The target is an FCD domain protein from Lysobacter: MALDLIQAPHEREIHASRRLFAIDERFHSQLFARAQPRGAYPLLHKLRDYYADTTLLLGELPRLLEELTRIATQFTEPSQVREFARFIEQAIADGDNLYATAD

The starting design is a helical minibinder of 87 residues: DDSPLTEKEQKELLKYMNLKFENKLKFLEKIYKNTGDEVFLKRYEELKRRHEEFKRKLGKGDGKGWKEFFKKNPKKARKLLRVARRQ

The two are predicted to dock like this:
């Protein structure tokens, strides 16, 4: 199972997206074991429900990136966290939102 | 909130899960056809494999495999049902 984040400028353009980042179940579990307390990671916690679609707007992405960076040092193998961070950085640079679609 | 799903609730959830698979596969296929980007094909193929596994488990013994999963994971099953009813 995966939670797929799709980069697009708005909802009606999702079908023309060229960029996807997949959060598999193991990585999702690792993220939310580390993103504690919940109140310190409000944007990461929009992705907490592995089964529900959600949206992360462009204006939210800098804080999402900051939250992710705070937990990155807690990962023994941080390659997935770095890939996720780069994905977010590119969406910011492109001026796009992220649309999470659950399996 | 950990109560086991009833038989009726299990059927409702299984129907939702199958529909979710079908809709997301169509969604990923459409993006791939529109863009040609292989990341969407790769994700489609992975999800298609999981959908075939879901259908195989559903067909065995009138869904007995799913019945045991929901019984062993009542909190997860209840959460999935709440999501299904919101959609």
């Amino acid at each position: 199972m995966a939670l797929d984040l799709i980069q697009a400028p708005h909802e009606r353009e999702i079908h023309a997206s060229r960029r996807l980042f997949a959060i598999d179940e193991r990585f999702h579990s690792q993220l939310f074991a580390r993103a504690q307390p919940r109140g310190a990671y409000p944007l990461l916690h929009k992705l907490r429900d592995y089964y529900a679609d959600t949206t992360l707007l462009l204006g939210e992405l800098p804080r999402l990136l900051e939250e992710l960076t705070r937990i990155a040092t807690q990962f023994t193998e941080p390659s997935q966290v770095r890939e996720f961070a780069r994905f977010i950085e590119q969406a910011i640079a492109d001026g796009d939102n992220l649309y999470a679609t659950a399996d | 909130d950990d109560s086991p799903l009833t038989e009726k609730e299990q059927k409702e959830l299984l129907k939702y899960m199958n529909l979710k698979f079908e809709n997301k596969l169509k969604f990923l296929e459409k993006i791939y056809k529109n863009t040609g980007d292989e990341v969407f094909l790769k994700r489609y193929e992975e999800l298609k494999r999981r959908h075939e596994e879901f259908k195989r488990k559903l067909g065995k013994g009138d869904g007995k495999g799913w019945k045991e999963f929901f019984k062993k994971n009542p909190k997860k099953a209840r959460k999935l049902l709440r999501v299904a009813r919101r959609q």

The site on the target includes an acidic group (D4, D53, D103), a loop from I14 to R18, the hydrophobic strand residues I6 and L20, and a loop bearing Y51 and A52. Every structure and binding outcome here comes from computation rather than experiment. Each trial makes one or two swaps in the binder and is compared with the parent sequence, the best design so far.

Should I expect L80→Y to boost binding, given that this helix 4 leucine rests against target Y51?

Prediction: No, expect a steep decline. No reliable bound structure emerges, perhaps because tyrosine is too bulky for the space beside target Y51.

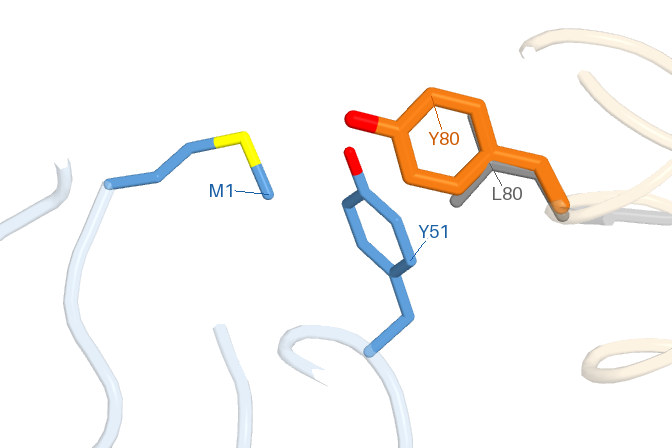
L80→Y is overlaid on the parent pose near target M1 and Y51, with the old side chain gray, the new one orange and target residues blue. Throughout, dashed lines are the polar contacts of just the one model drawn; a bond that most other predictions lack is treated as absent in the text.

Is K24→Q a gain, a loss or neutral? This helix 1 lysine forms salt bridges with target D4 and D103, hydrogen bonds to the backbone of target T101 and touches target A102.

Prediction: A large loss, with no dependable placement of the binder. Glutamine can hydrogen bond, but probably cannot replace a charged group seated between two acids.

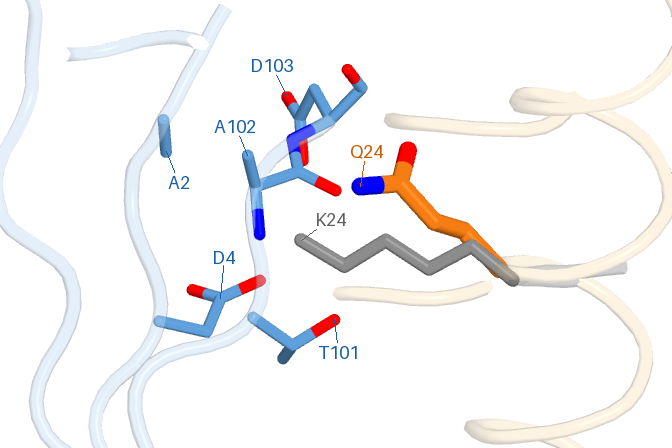
K24→Q is overlaid on the parent pose near target D4, T101, A102 and D103.

Should D37→N + R43→K leave binding intact, or change it? The binder's loop aspartate pairs with target R18, while its helix 2 arginine bridges target D4 and D103 and lies against target L20.

Prediction: Change it, much for the worse. The binding geometry becomes uncertain. Lysine may not span two acids as arginine does, but either swap could be responsible.

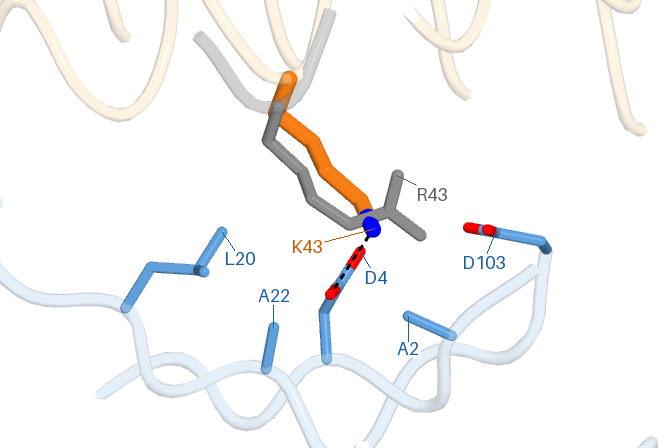
R43→K is shown with target D4, L20 and D103.

Should I expect K24→R, at the lysine between target D4 and D103, to boost binding?

Prediction: No, expect a sharp decline. No convincing complex forms although the charge is kept, suggesting that lysine's size and shape matter too.

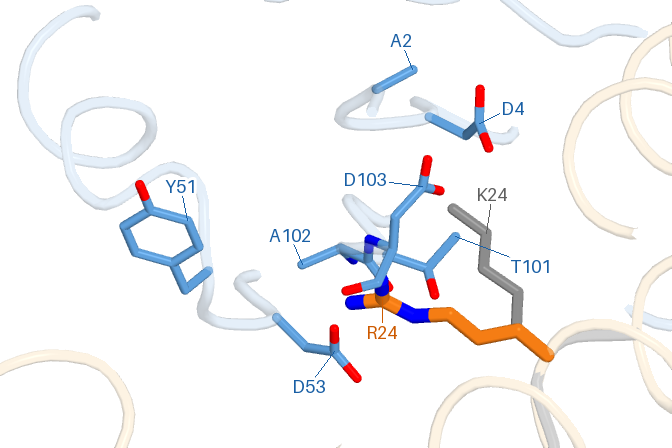
K24→R is overlaid on the parent pose near target D4, D53, T101 and D103.

Is K76→E a gain, a loss or neutral, when this helix 4 lysine touches and hydrogen bonds to target Y51?

Prediction: A large loss, leaving the binder's position unresolved. Glutamate reverses the charge and presumably cannot donate the hydrogen bond that lysine supplies.

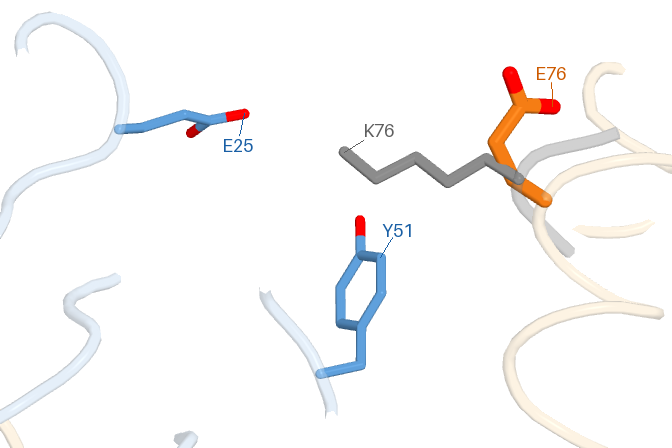
K76→E is shown with target E25 and Y51.

Should T35→D + V39→N leave binding intact, or change it? Binder T35 touches target A16 and makes a backbone hydrogen bond to target R18, while binder V39 meets target L20.

Prediction: Change it, greatly for the worse. No trustworthy arrangement appears. Burying more polar groups against hydrophobic neighbours may be costly, though the two effects cannot be separated.

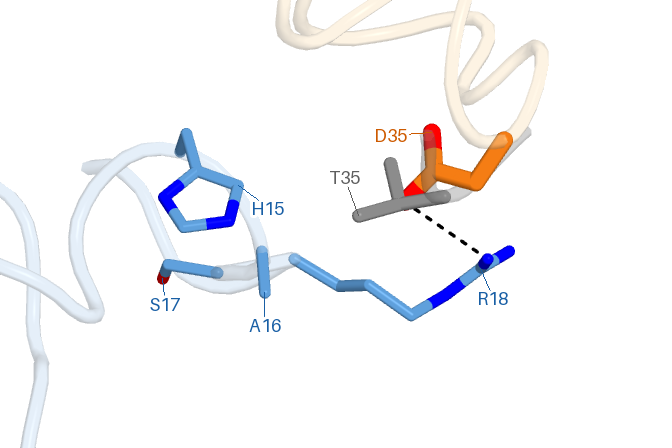
T35→D is shown with target H15, A16, S17 and R18.

Should I expect K24→M + F40→W to boost binding? The lysine pairs with target D4 and D103, and the helix 2 phenylalanine lies along target S17 through L20.

Prediction: No, expect a severe decline, with no well-defined complex. Methionine cannot form salt bridges and tryptophan may crowd the target; either could account for it.

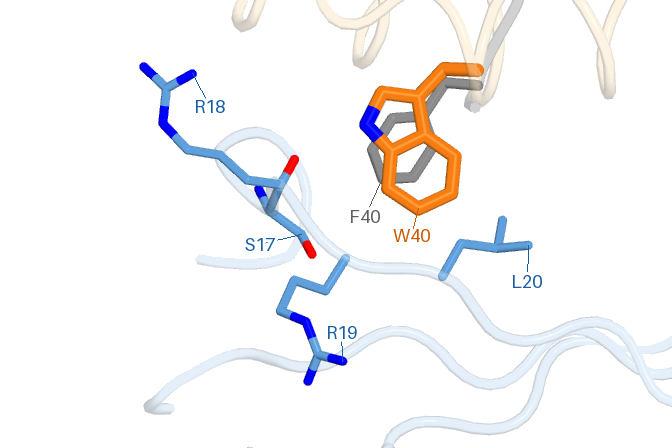
F40→W is overlaid on the parent pose near target S17, R18, R19 and L20.

Is D37→Q a gain, a loss or neutral, given the aspartate's packing and salt bridge with target R18?

Prediction: A gain, and D37→Q enters the parent sequence. Glutamine still lies against target R18, without the salt bridge. Binder F40 now reaches target I6, while binder T35 loses its backbone hydrogen bond to target R18. An uncharged residue here may let the neighbouring hydrophobic surfaces settle together.

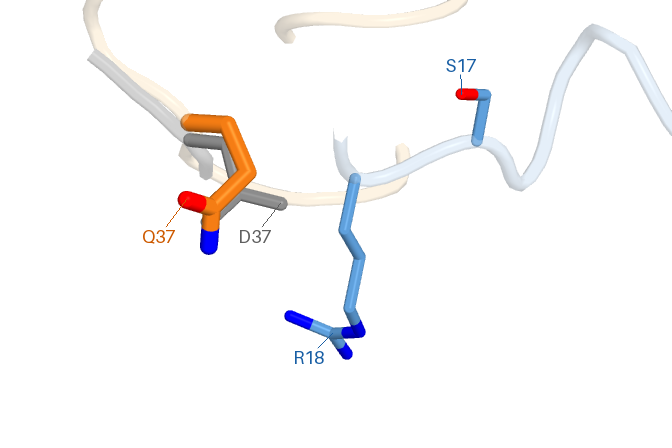
D37→Q is shown with target S17 and R18.

Should K76→M leave binding intact, or change it, when it replaces the lysine hydrogen bonded to target Y51?

Prediction: Change it, much for the worse. Methionine only grazes target Y51, although binder K24 adds packing against target D4. As with glutamate, the missing amino group is a likely cause.

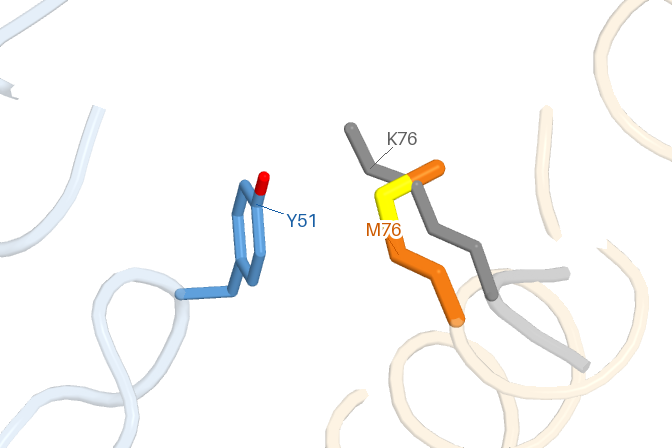
K76→M is shown with target Y51.

Should I expect R43→W + E46→D to boost binding? The arginine engages target D4, L20 and D103, whereas the helix 2 glutamate hardly reaches target M1.

Prediction: No, expect a steep decline. The binder cannot be placed reliably. Trading two salt bridges for a bulky ring is the likelier cause, though neither swap is tested alone.

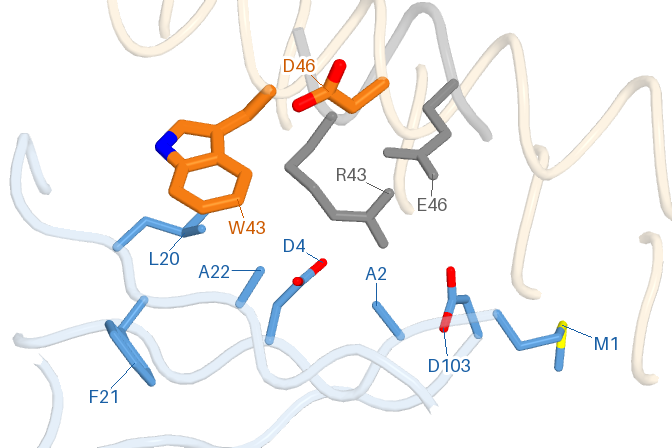
R43→W + E46→D is shown with target M1, D4, L20 and D103.

Is T35→S + V83→K a gain, a loss or neutral? The helix 1 threonine touches target A16, and the helix 4 valine touches target A52.

Prediction: A large loss. Serine meets target R18, and the new lysine pairs with target D49, touches target Y51 and hydrogen bonds to its backbone. However, binder K20 loses its salt bridge to target D53, and binder K24 and K76 lose some packing. The new contacts may pull the binder away from more valuable ones.

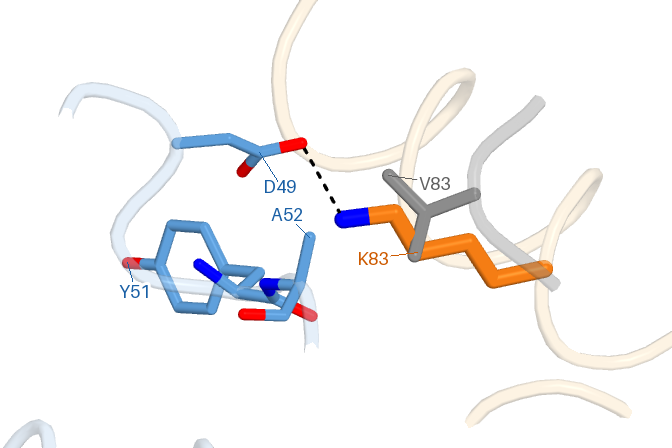
V83→K is shown with target D49, Y51 and A52.

Should L80→V, shortening the side chain against target Y51, leave binding intact, or change it?

Prediction: Change it, greatly for the worse. Valine still touches target Y51, while binder K20 gains packing with target A102 and D103 and binder K24 loses it with target T101. These shifts do not readily explain the drop, but alongside the tyrosine result it suggests a need for leucine's size.

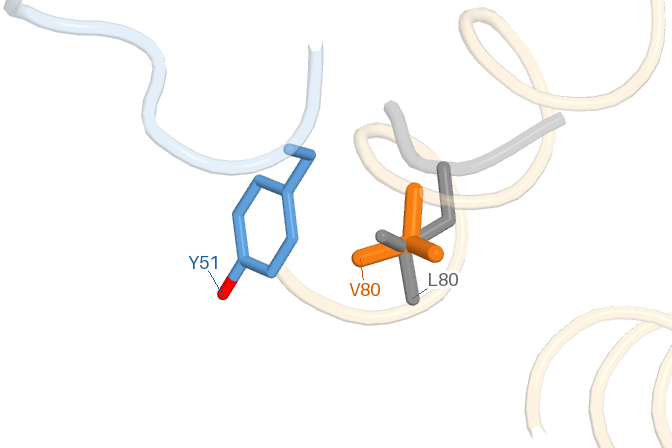
L80→V is shown with target Y51.

Should I expect K20→E + R50→V to boost binding? The helix 1 lysine pairs with target D53 and hydrogen bonds to the backbone of target A102; the helix 2 arginine rests on target M1.

Prediction: No, expect a sharp decline, with no credible bound arrangement. Repulsion between glutamate and target D53 is plausible, although this trial does not isolate it.

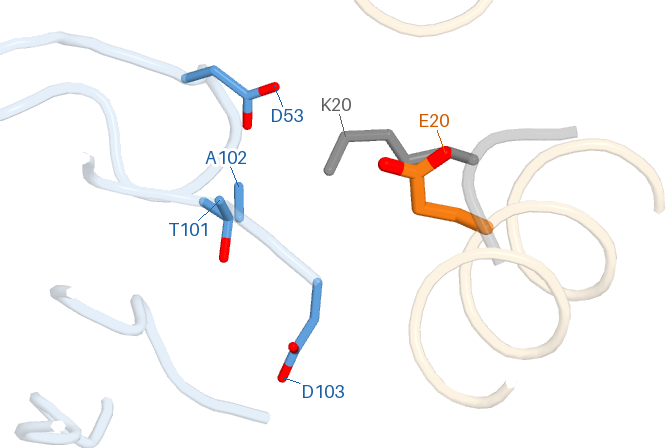
K20→E is shown with target D53, A102 and D103.

Is N34→S + V83→H a gain, a loss or neutral? The helix 1 asparagine hydrogen bonds to the backbone of target H15, and the valine sits against target A52.

Prediction: A large loss, and the complex is left uncertain. Serine may be too short to reach the backbone, histidine too large for its spot, or both.

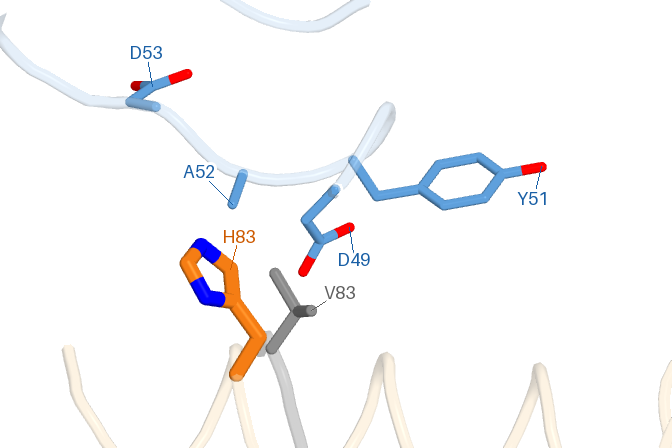
V83→H is shown with target D49, Y51, A52 and D53.

Should K30→H + L47→I leave binding intact, or change it? The helix 1 lysine lies against target H15, and the helix 2 leucine against target D103.

Prediction: Change it, much for the worse. No dependable structure is available to explain why. Both swaps alter side-chain shape, which could disturb close packing.

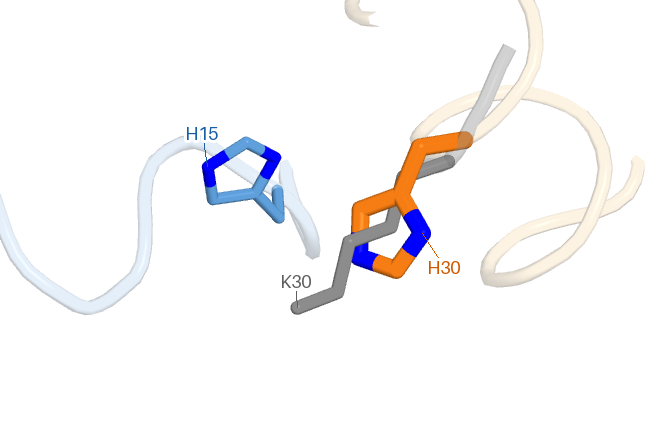
K30→H is shown with target H15.

Should I expect F27→V + R50→V to boost binding? The helix 1 phenylalanine contacts target I6, I14 and H15, and the arginine contacts target M1.

Prediction: Yes, a large boost is likely, and both swaps join the parent sequence. Binder V27 only brushes target I14 and H15, while binder V50 keeps the contact with target M1. Binder I31 now reaches target I6 and S17, and binder K24 adds packing against target D4. Removing the ring may let helix 1 sit closer, but neither swap can take sole credit. Since R50→V is compatible with a gain, K20→E looks the likelier cause of the earlier decline.

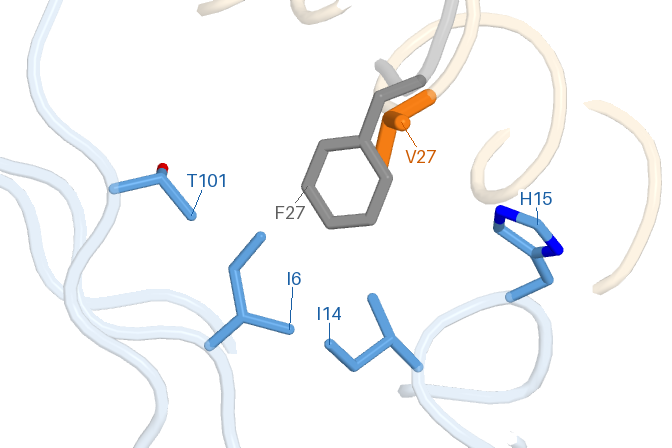
F27→V is shown with target I6, I14 and H15.

Is K24→N a gain, a loss or neutral, with the lysine now nestled among target D4, T101, A102 and D103?

Prediction: A large loss, with no reliable binding geometry. Asparagine probably lacks both the reach and the charge to join the two acids.

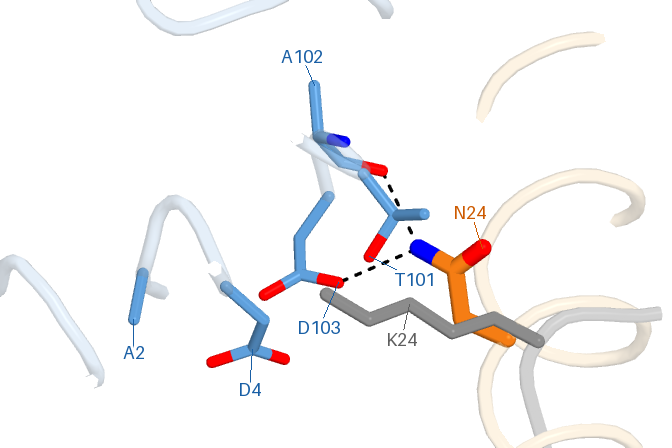
K24→N is shown with target D4, T101, A102 and D103.

Should R43→M leave binding intact, or change it, given that the arginine touches target L20 and bridges target D4 and D103?

Prediction: Change it, greatly for the worse. The binder finds no clear position. Methionine could offer hydrophobic packing, so the result suggests that arginine's charged tip is important.

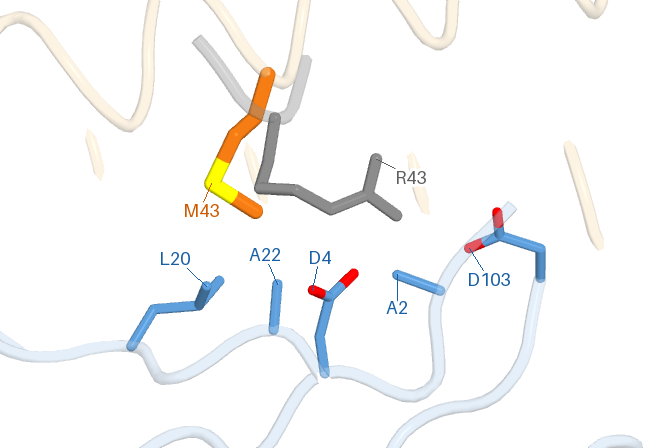
R43→M is overlaid on the parent pose near target D4, L20 and D103.

Should I expect Q37→S, at the loop glutamine resting on target R18, to boost binding?

Prediction: No, expect essentially no change, and the parent sequence keeps glutamine. Serine touches target R18 and hydrogen bonds to its backbone, while binder T35 gains packing and a backbone hydrogen bond with the same residue. These extra contacts bring no clear benefit, so being uncharged may matter more here.

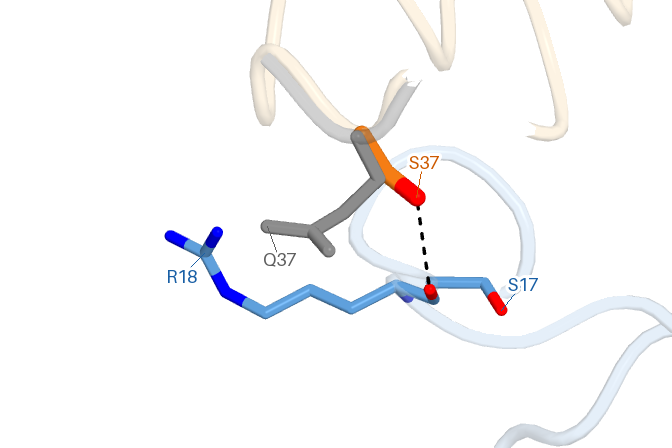
Q37→S is shown with target S17 and R18.

The best design overall carries D37→Q + F27→V + R50→V and is predicted to bind far better than the start, with a confidently modelled interface: DDSPLTEKEQKELLKYMNLKFENKLKVLEKIYKNTGQEVFLKRYEELKRVHEEFKRKLGKGDGKGWKEFFKKNPKKARKLLRVARRQ

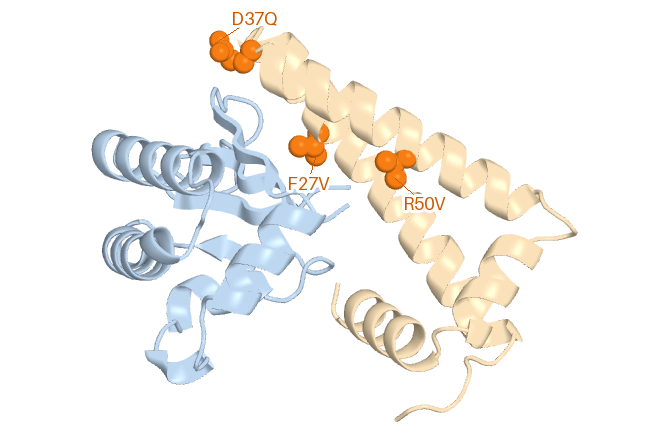
The final complex is shown with the target pale blue, the binder pale orange and the side chains that differ from the start as orange spheres.

For this target, the predictions favor positive side chains of particular shapes facing the acids: binder K24 and R43 at target D4 and D103, and binder K20 at target D53. They also favor hydrophobic packing by binder I31, V39 and F40 around target I6 and L20, with binder N34 and T35 hydrogen bonding to the target loop's backbone. At target Y51 they prefer binder K76 and L80, and nearby, binder V83 meets target A52 and binder K79 pairs with target D49. Valines at binder positions 27 and 50 are favored as a pair, and position 37 suits an uncharged glutamine or serine.

The predictions argue against replacing binder K24, even with arginine, removing the positive charge from binder R43 or K76, or making binder L80 larger or smaller. Paired swaps suggest, less firmly, avoiding acids at binder positions 20 and 35, a polar residue at 39 and extra bulk at 40 or 83.